User: I'd like to learn what makes an antibody better against exodeoxyribonuclease III from Pseudomonadota. Here are the sequences, with each chain numbered sequentially from its first residue.
Target (possibly one domain of the protein): WFQCLIEHAKGLYASEHPTVLAGDFNVVPTDLDIYNPRSWRKDALLQPESRAAYQRLLDQGWIDAVRHLHPDACVYTFWDYFRKHWERNAGLRIDHLLLNEALAPRLKSAGVDAWVRNEPKASDHAPVWIELRQGTR
Starting antibody Fv, heavy and light variable domains: VH: QVQLQESGGGLVQPRGSLKLSCAASGFSLSNMYMNWVRQAPGKGLEWVARIRDKLKNYATYYADSVRDRFTISRDDSQSMLYLQMNNLKTEDTGIYYCVRQLQNYPDGYWGQGTTLTVSS VL: DIQLTQSPSSLAVSAGEKVTMNCKSSQNLTVNENGIARLAWYRQKPGQSPKLLIYWTSTRFSGVPDRFTGSGSGTDFTLTISSVQAEDLAVYYCKQSYSGPTFGGGTKLEIK

Structure prediction before any mutation:
């Protein structure tokens, strides 16, 4: 699955059309993207193959919008519903927005609406968003 | 496949000047930070300079040992990175590596290096 | 500038043995509440350019074998090779990117 995406994404990266790859990639890209990587080391989300595939996407030039603007922050998009993960901020970042060459210079801000996770009957994923500027600065 | 090819090294007298080039292929330079790192013969690694991408206004940074003597620059349309070196000193002798940095990610891709010798 | 001191400066081990090498920073390199620091490890085989092994303390770069493990926090960092192979003959450098980047002096690993 991931390999087919990587092959298709190469053309989309260089396209003159502004493009975003968005969604749940089922990967924690780095140990900065998880509250406790040791307890999750055997999990599929931290599998070396998945992390390597994500790295190959970034190596094409795709901008990981949230990590680019918040290089040091513990920013998560997912908190499991059991073991009080939300209350302990025991989260993972597995939802990503990747910007192609044409779109990346327009990136203004990015974030996660973590508060949505705390709403009644909410998904265990929080919305991830970007804000784009108009025109070149 | 990602490739970085340095060129322009050679033998230069002290106080001389030389311009290094790095040709990038297999990826778009436009969203990358680029670095020069050098290594004196038989010694360790020394970071020399960085230039950021257009989103960061092509901001440049230099090690103290080269500030005001070296200038890093780039041409994204030609996929080239440059290092202009002026007032060269014998301690500038070494292998100079062109290093691609994916923005705030680590320096994952290195060229093979080009050798500068500063000797009278 | 932030100084990185690596120890030992060299060591020799037999293939299959576990190796631990250290990198000590003159300043705290931690960037978040989880203890992650902007510290990386590179391997430079004889006659070759450096290759990235580990970044952000413990994240393995793509294609790096799982025998390489990074750990540590604050000012003290460790690279561990769980079962040394003949191809691991190299000089290993730590690098910080908390501020203007600096490298440690290196640890030379020899295989008996």
How does this design sit?

Reply: Both chains touch the target. Heavy S28, S30 and N31 lie near target Y13, E101 and I63, while heavy R100 forms a salt bridge with target D59 and heavy Y109 hydrogen-bonds to it. On the light chain, V31 and R38 meet target D72, N34 reaches Y76, and I36 and W56 cover L32. Every structure and every binding change discussed here comes from a computational model; none has been observed in an experiment.

User: The first step is heavy S30E. What happens?

Reply: S30, in CDR-H1, hydrogen-bonds to target E101. The substitution is computed to be strongly unfavorable, so the parent sequence stays as it is. The model finds no reliable placement for E30, so its new contacts can't be read. A likely reason is charge: glutamate would bring a second negative group close to E101.

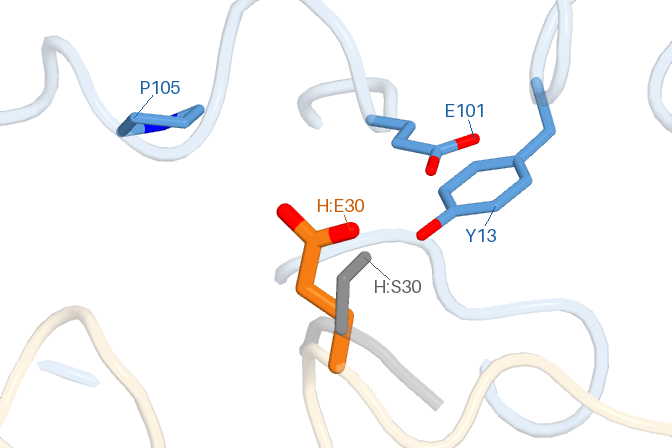
Old side chain in gray, new one in orange, target in blue: heavy S30E near target Y13, E101 and P105. Dashes in these pictures mark polar contacts in a single prediction; a bond that most other predictions lack is treated as absent in the text.

User: Next, four heavy-chain substitutions together: S28L, S30D, R100Y and Y109R?

Reply: S28 packs against target Y13 and, like S30, hydrogen-bonds to E101. In CDR-H3, R100 and Y109 both hold D59. Together the changes bring a large predicted loss, and the parent sequence is kept. Again there is no trustworthy pose. Aspartate at 30 may repel E101 much as glutamate would, but the step can't divide the blame among the four.

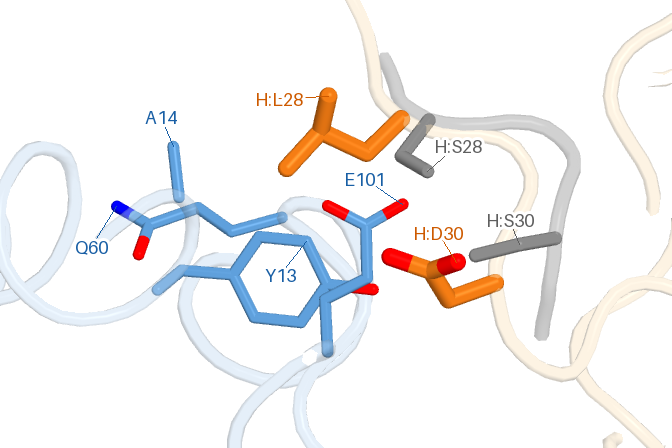
Heavy S28L and S30D, laid onto the earlier design's pose, near target Y13, A14, Q60 and E101.

User: And heavy Q101E, N104S and Y105P with light I36N?

Reply: Heavy Q101 has no steady contact. Heavy N104 hydrogen-bonds to the backbone of target H68 and packs on P71, heavy Y105 covers T30, L58 and R67, and light I36 rests on L32. Predicted binding is essentially unchanged, so the parent sequence stands. S104 only grazes the target, P105 shifts to Q55, and N36 still meets L32. Perhaps the original contacts at 104 and 105 contribute little, though offsetting effects could look the same.

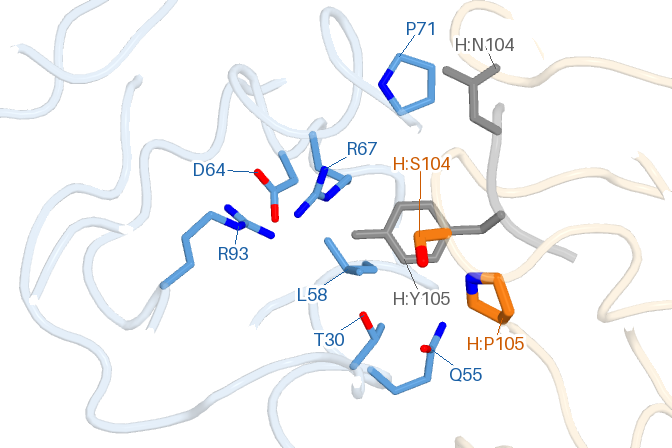
Heavy Y105P and N104S near target T30, Q55, L58, D64, R67, P71 and R93.

User: Light W56N, on its own?

Reply: W56, in CDR-L2, packs on target T30 and L32. Replacing it leaves predicted binding about where it was, and the parent sequence keeps its tryptophan. N56 makes only slight contact with T30, as expected of a smaller side chain. Elsewhere, light N34 swaps its hydrogen bond to Y76 for one to the backbone of I34, which may help offset the lost packing.

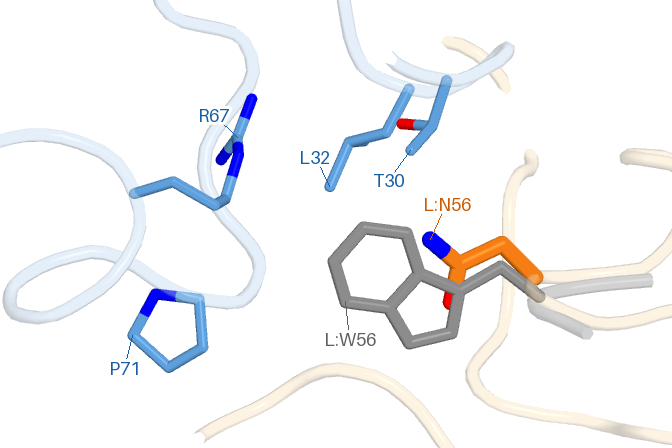
Light W56N near target T30, L32, R67 and P71.

User: What about light V31T?

Reply: V31, in CDR-L1, packs on target D72. This substitution gives a predicted gain, so T31 enters the parent sequence. T31 itself touches D72 only lightly in this model. Nearby, light E33 gains a hydrogen bond to N89, and N34 now bonds to the backbones of D31 and I34 instead of to Y76. Threonine is about valine's size but polar, which plausibly suits a spot beside an acidic residue.

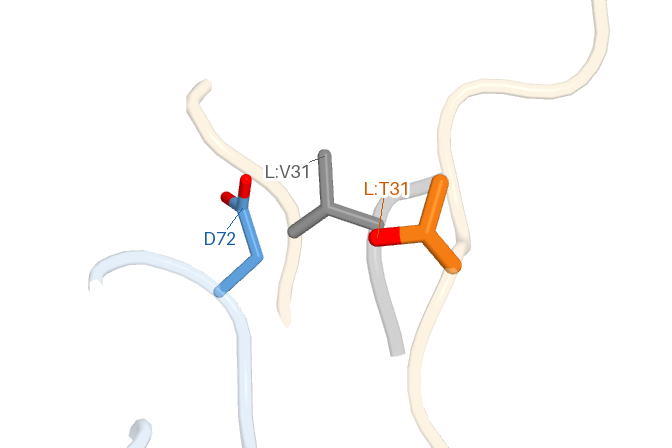
Light V31T beside target D72.

User: Now heavy S30N and M32Y with light R38N and W56N?

Reply: Heavy S30 bonds to target E101, and heavy M32 brushes L58, D59 and G61. Light R38 forms a salt bridge with D72, while W56 packs on T30, L32, P71 and D72. The combination is predicted to bind far more weakly, and the parent sequence is retained. No dependable pose emerges. Losing arginine's positive charge opposite D72 is a plausible contributor, but nothing here isolates it.

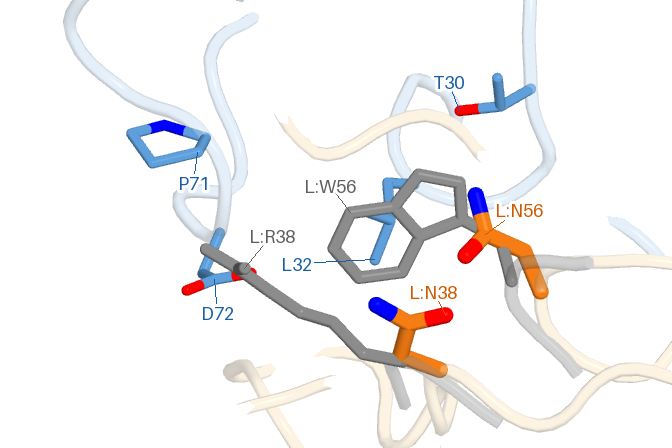
Light W56N and R38N near target T30, L32, P71 and D72.

User: Then heavy F27G and M32F with light A37S and S58T?

Reply: Heavy F27 and light A37 have no steady contact, heavy M32 touches L58, D59 and G61 lightly, and light S58 hydrogen-bonds to D31. Predicted binding is improved, and all four substitutions join the parent sequence. F32 now packs on D59, Q60 and G61, and T58 keeps the bond to D31. Light N32 gains a hydrogen bond to the backbone of D72, and N34 regains Y76. The broad aromatic ring at 32 may help, but the gain belongs to the set.

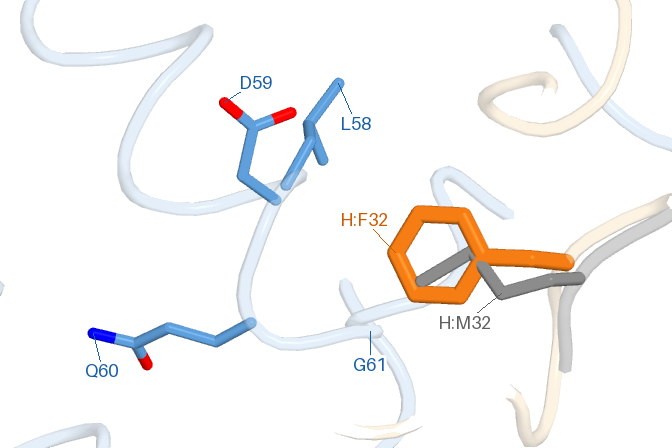
Heavy M32F near target L58, D59, Q60 and G61.

User: Heavy S30F with heavy K56R?

Reply: In this parent sequence, S30 hydrogen-bonds to target Y13 and E101, and K56, in CDR-H2, packs on H68. The pair leaves predicted binding roughly level, so neither is adopted. F30 packs on E101 and P105, and R56 hydrogen-bonds to H68. Meanwhile, heavy L55 loses H68 and heavy Q103 loses I63. New packing may simply be balancing lost contacts.

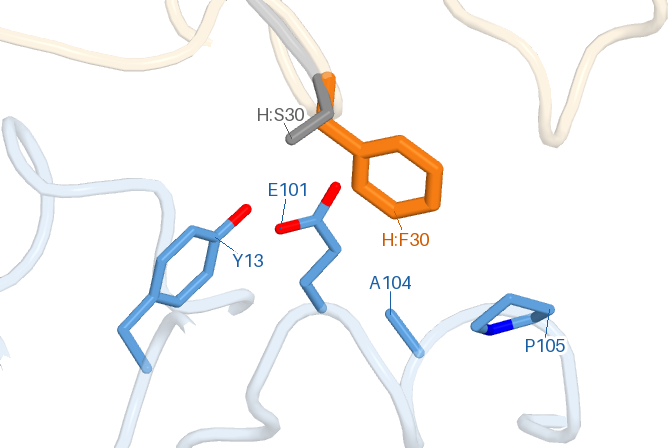
Heavy S30F near target Y13, E101, A104 and P105.

User: Heavy N31W plus light Y55Q?

Reply: Heavy N31 hydrogen-bonds to target Y13 and to the backbone of G61, and packs on I63. Light Y55 packs on T30. Computed binding falls sharply, and the parent sequence doesn't change. The model can't place the variant with confidence. Tryptophan is much bulkier than asparagine and may not fit where N31 sits, though the loss of Y55 could matter too.

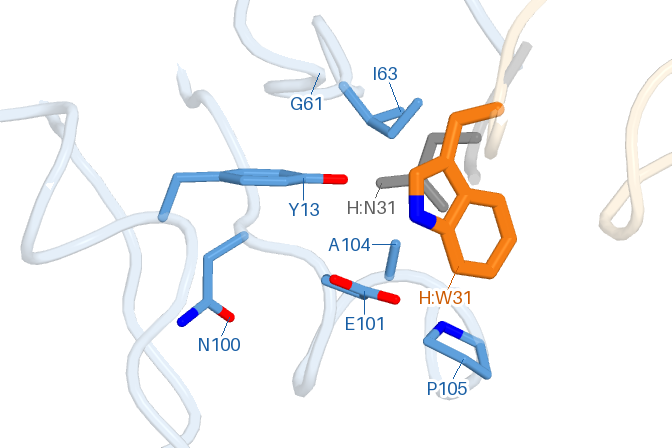
Heavy N31W near target Y13, G61, I63, N100, E101, A104 and P105.

User: Light N34S and I36V?

Reply: N34 packs on target C74 and hydrogen-bonds to Y76 and to the backbone of I34; I36 packs on L32. The two together are computed to be highly unfavorable, so the parent sequence remains. There is no reliable pose to compare. Both new side chains are smaller and may leave contacts unfilled, but their effects can't be separated.

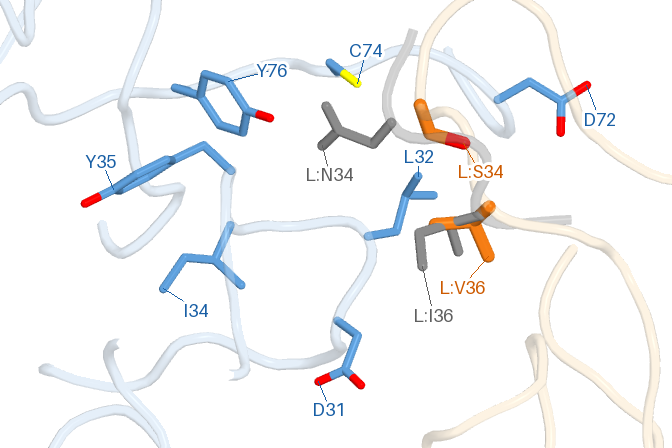
Light N34S and I36V near target D31, L32, I34, Y35, D72, C74 and Y76.

User: Light T31V with light T57V?

Reply: T31 now both hydrogen-bonds to target D72 and packs on it; T57 has no steady contact. The pair brings a predicted loss, and the parent sequence keeps both threonines. V31 still packs on D72 but, having no polar group in its side chain, can't keep the hydrogen bond. That probably contributes, and it agrees with the earlier gain from V31T, although T57V came along here.

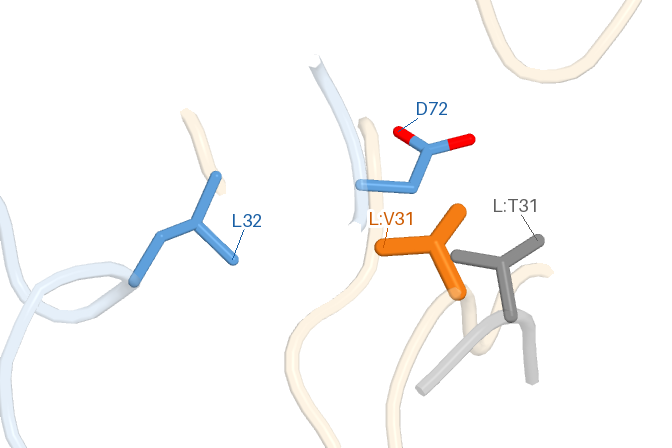
Light T31V near target L32 and D72.

User: Heavy S30F again, this time with heavy Y105G?

Reply: S30 still bonds to target Y13 and E101, and Y105 packs on T30 and L58. This pair is predicted to bind more tightly, so both substitutions are carried forward. F30 packs on E101, while G105 makes no steady contact. Heavy L55 gains packing on A104, but R100 loses its bond to the backbone of D59, keeping the salt bridge. With fewer contacts in several places, the contact list doesn't really explain the gain.

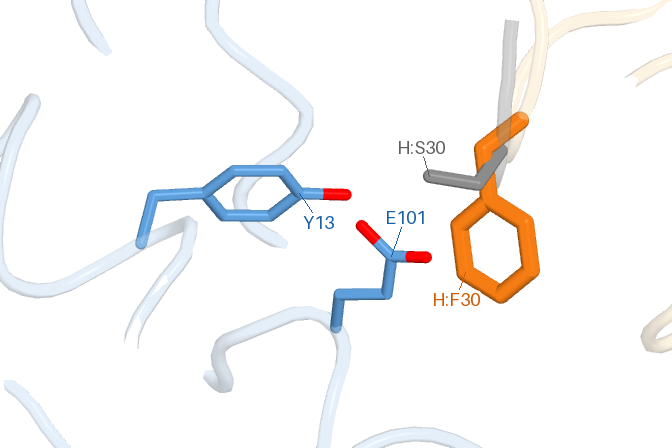
Heavy S30F near target Y13 and E101.

User: Heavy R100T alone?

Reply: R100 makes the salt bridge with target D59. The substitution is computed to be unfavorable, and the parent sequence retains arginine. T100 has no steady contact. Uncharged threonine can't form a salt bridge, which is the likeliest reason for the drop. Some neighbors shift as well: light T31, for example, loses its hydrogen bond to D72.

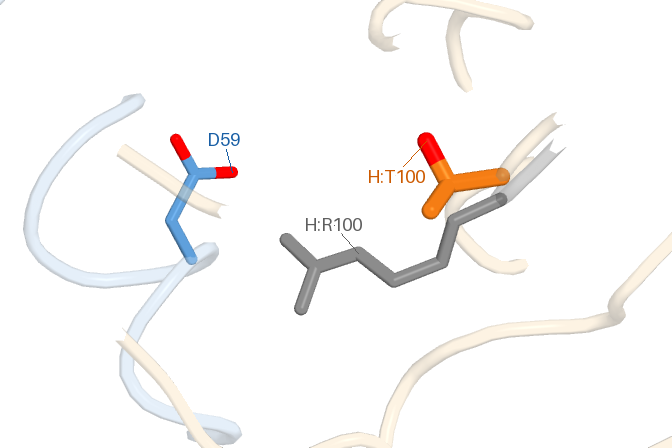
Heavy R100T near target D59.

User: Heavy P106F?

Reply: P106, in CDR-H3, only skims target Q55. Predicted binding is improved, and F106 enters the parent sequence. Yet F106 has no steady contact of its own. Heavy N104 moves from P71 to R67, heavy L102 loses L58, and heavy Q103 loses its bond to H68. Nothing in these contacts accounts for the gain; an effect on the loop's own shape is possible but not shown.

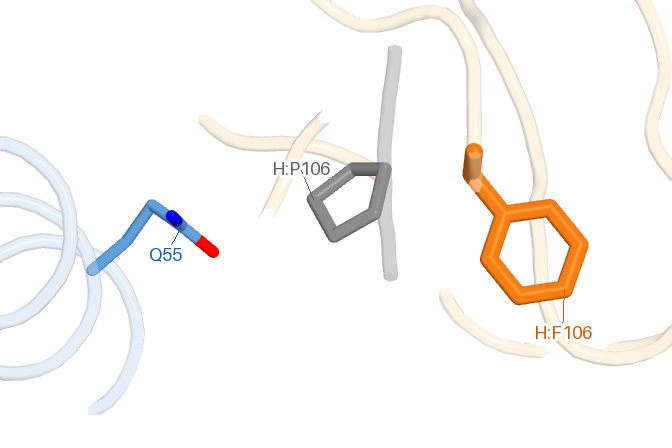
Heavy P106F near target Q55.

User: And heavy K56R and L102T with light T31V and I36F?

Reply: Heavy K56 lightly touches target H68, and heavy L102 lightly touches Q55 and D59. Light T31 bonds to and packs on D72, and light I36 packs on L32. The group carries a large predicted loss, and the parent sequence is unchanged. R56 still only brushes H68, T102 loses steady contact, V31 keeps packing without the hydrogen bond, and F36 covers D31 and L32. Losing the polar contact at 31 may contribute, but it doesn't explain so large a drop.

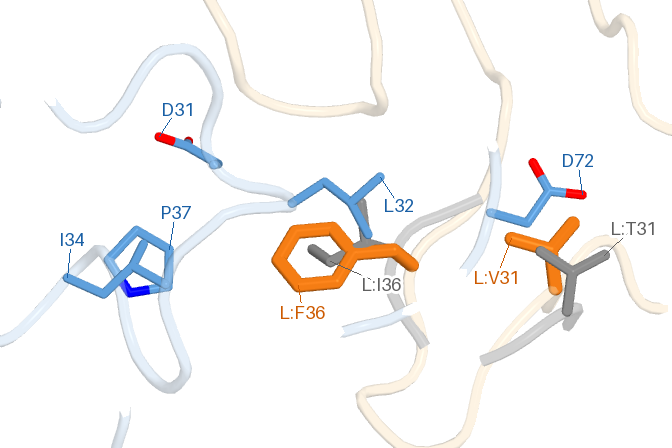
Light I36F and T31V near target D31, L32, I34, P37 and D72.

User: So which sequence comes out on top, and what does this target want from a binder?

Reply: The top-ranked design is the parent sequence that gained heavy P106F, and it is predicted to bind far more tightly than the starting design.
Final antibody Fv, heavy and light variable domains: VH: QVQLQESGGGLVQPRGSLKLSCAASGGSLFNFYMNWVRQAPGKGLEWVARIRDKLKNYATYYADSVRDRFTISRDDSQSMLYLQMNNLKTEDTGIYYCVRQLQNGFDGYWGQGTTLTVSS VL: DIQLTQSPSSLAVSAGEKVTMNCKSSQNLTTNENGISRLAWYRQKPGQSPKLLIYWTTTRFSGVPDRFTGSGSGTDFTLTISSVQAEDLAVYYCKQSYSGPTFGGGTKLEIK

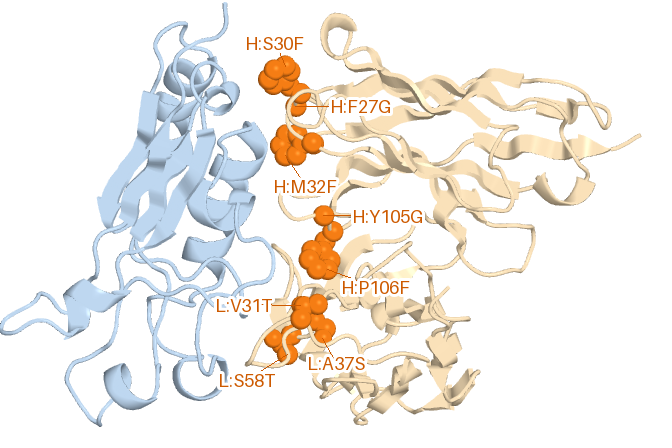
The whole final complex, target in pale blue and binder in pale orange, with side chains that differ from the start shown as orange spheres.

The predictions favor matching charge to the target's acidic patches. Heavy position 100 wants a positive side chain for D59: arginine's loss hurts even alone. Light R38 plays a similar part at D72, though it was only changed in company. Light position 31 favors a small polar residue beside D72, with threonine ahead of valine.

Near E101, avoid acidic side chains at heavy position 30; phenylalanine is tolerated there, and its gain came only alongside Y105G. Heavy N31 and light N34 look worth keeping for their hydrogen bonds, and light I36 for its packing on L32, but the evidence at all three comes from combined substitutions. Heavy position 32 accepts phenylalanine, again as part of a set.

Contact alone is a poor guide. Light W56 packs broadly, yet asparagine there costs little by itself, and heavy P106F helps without touching the target steadily.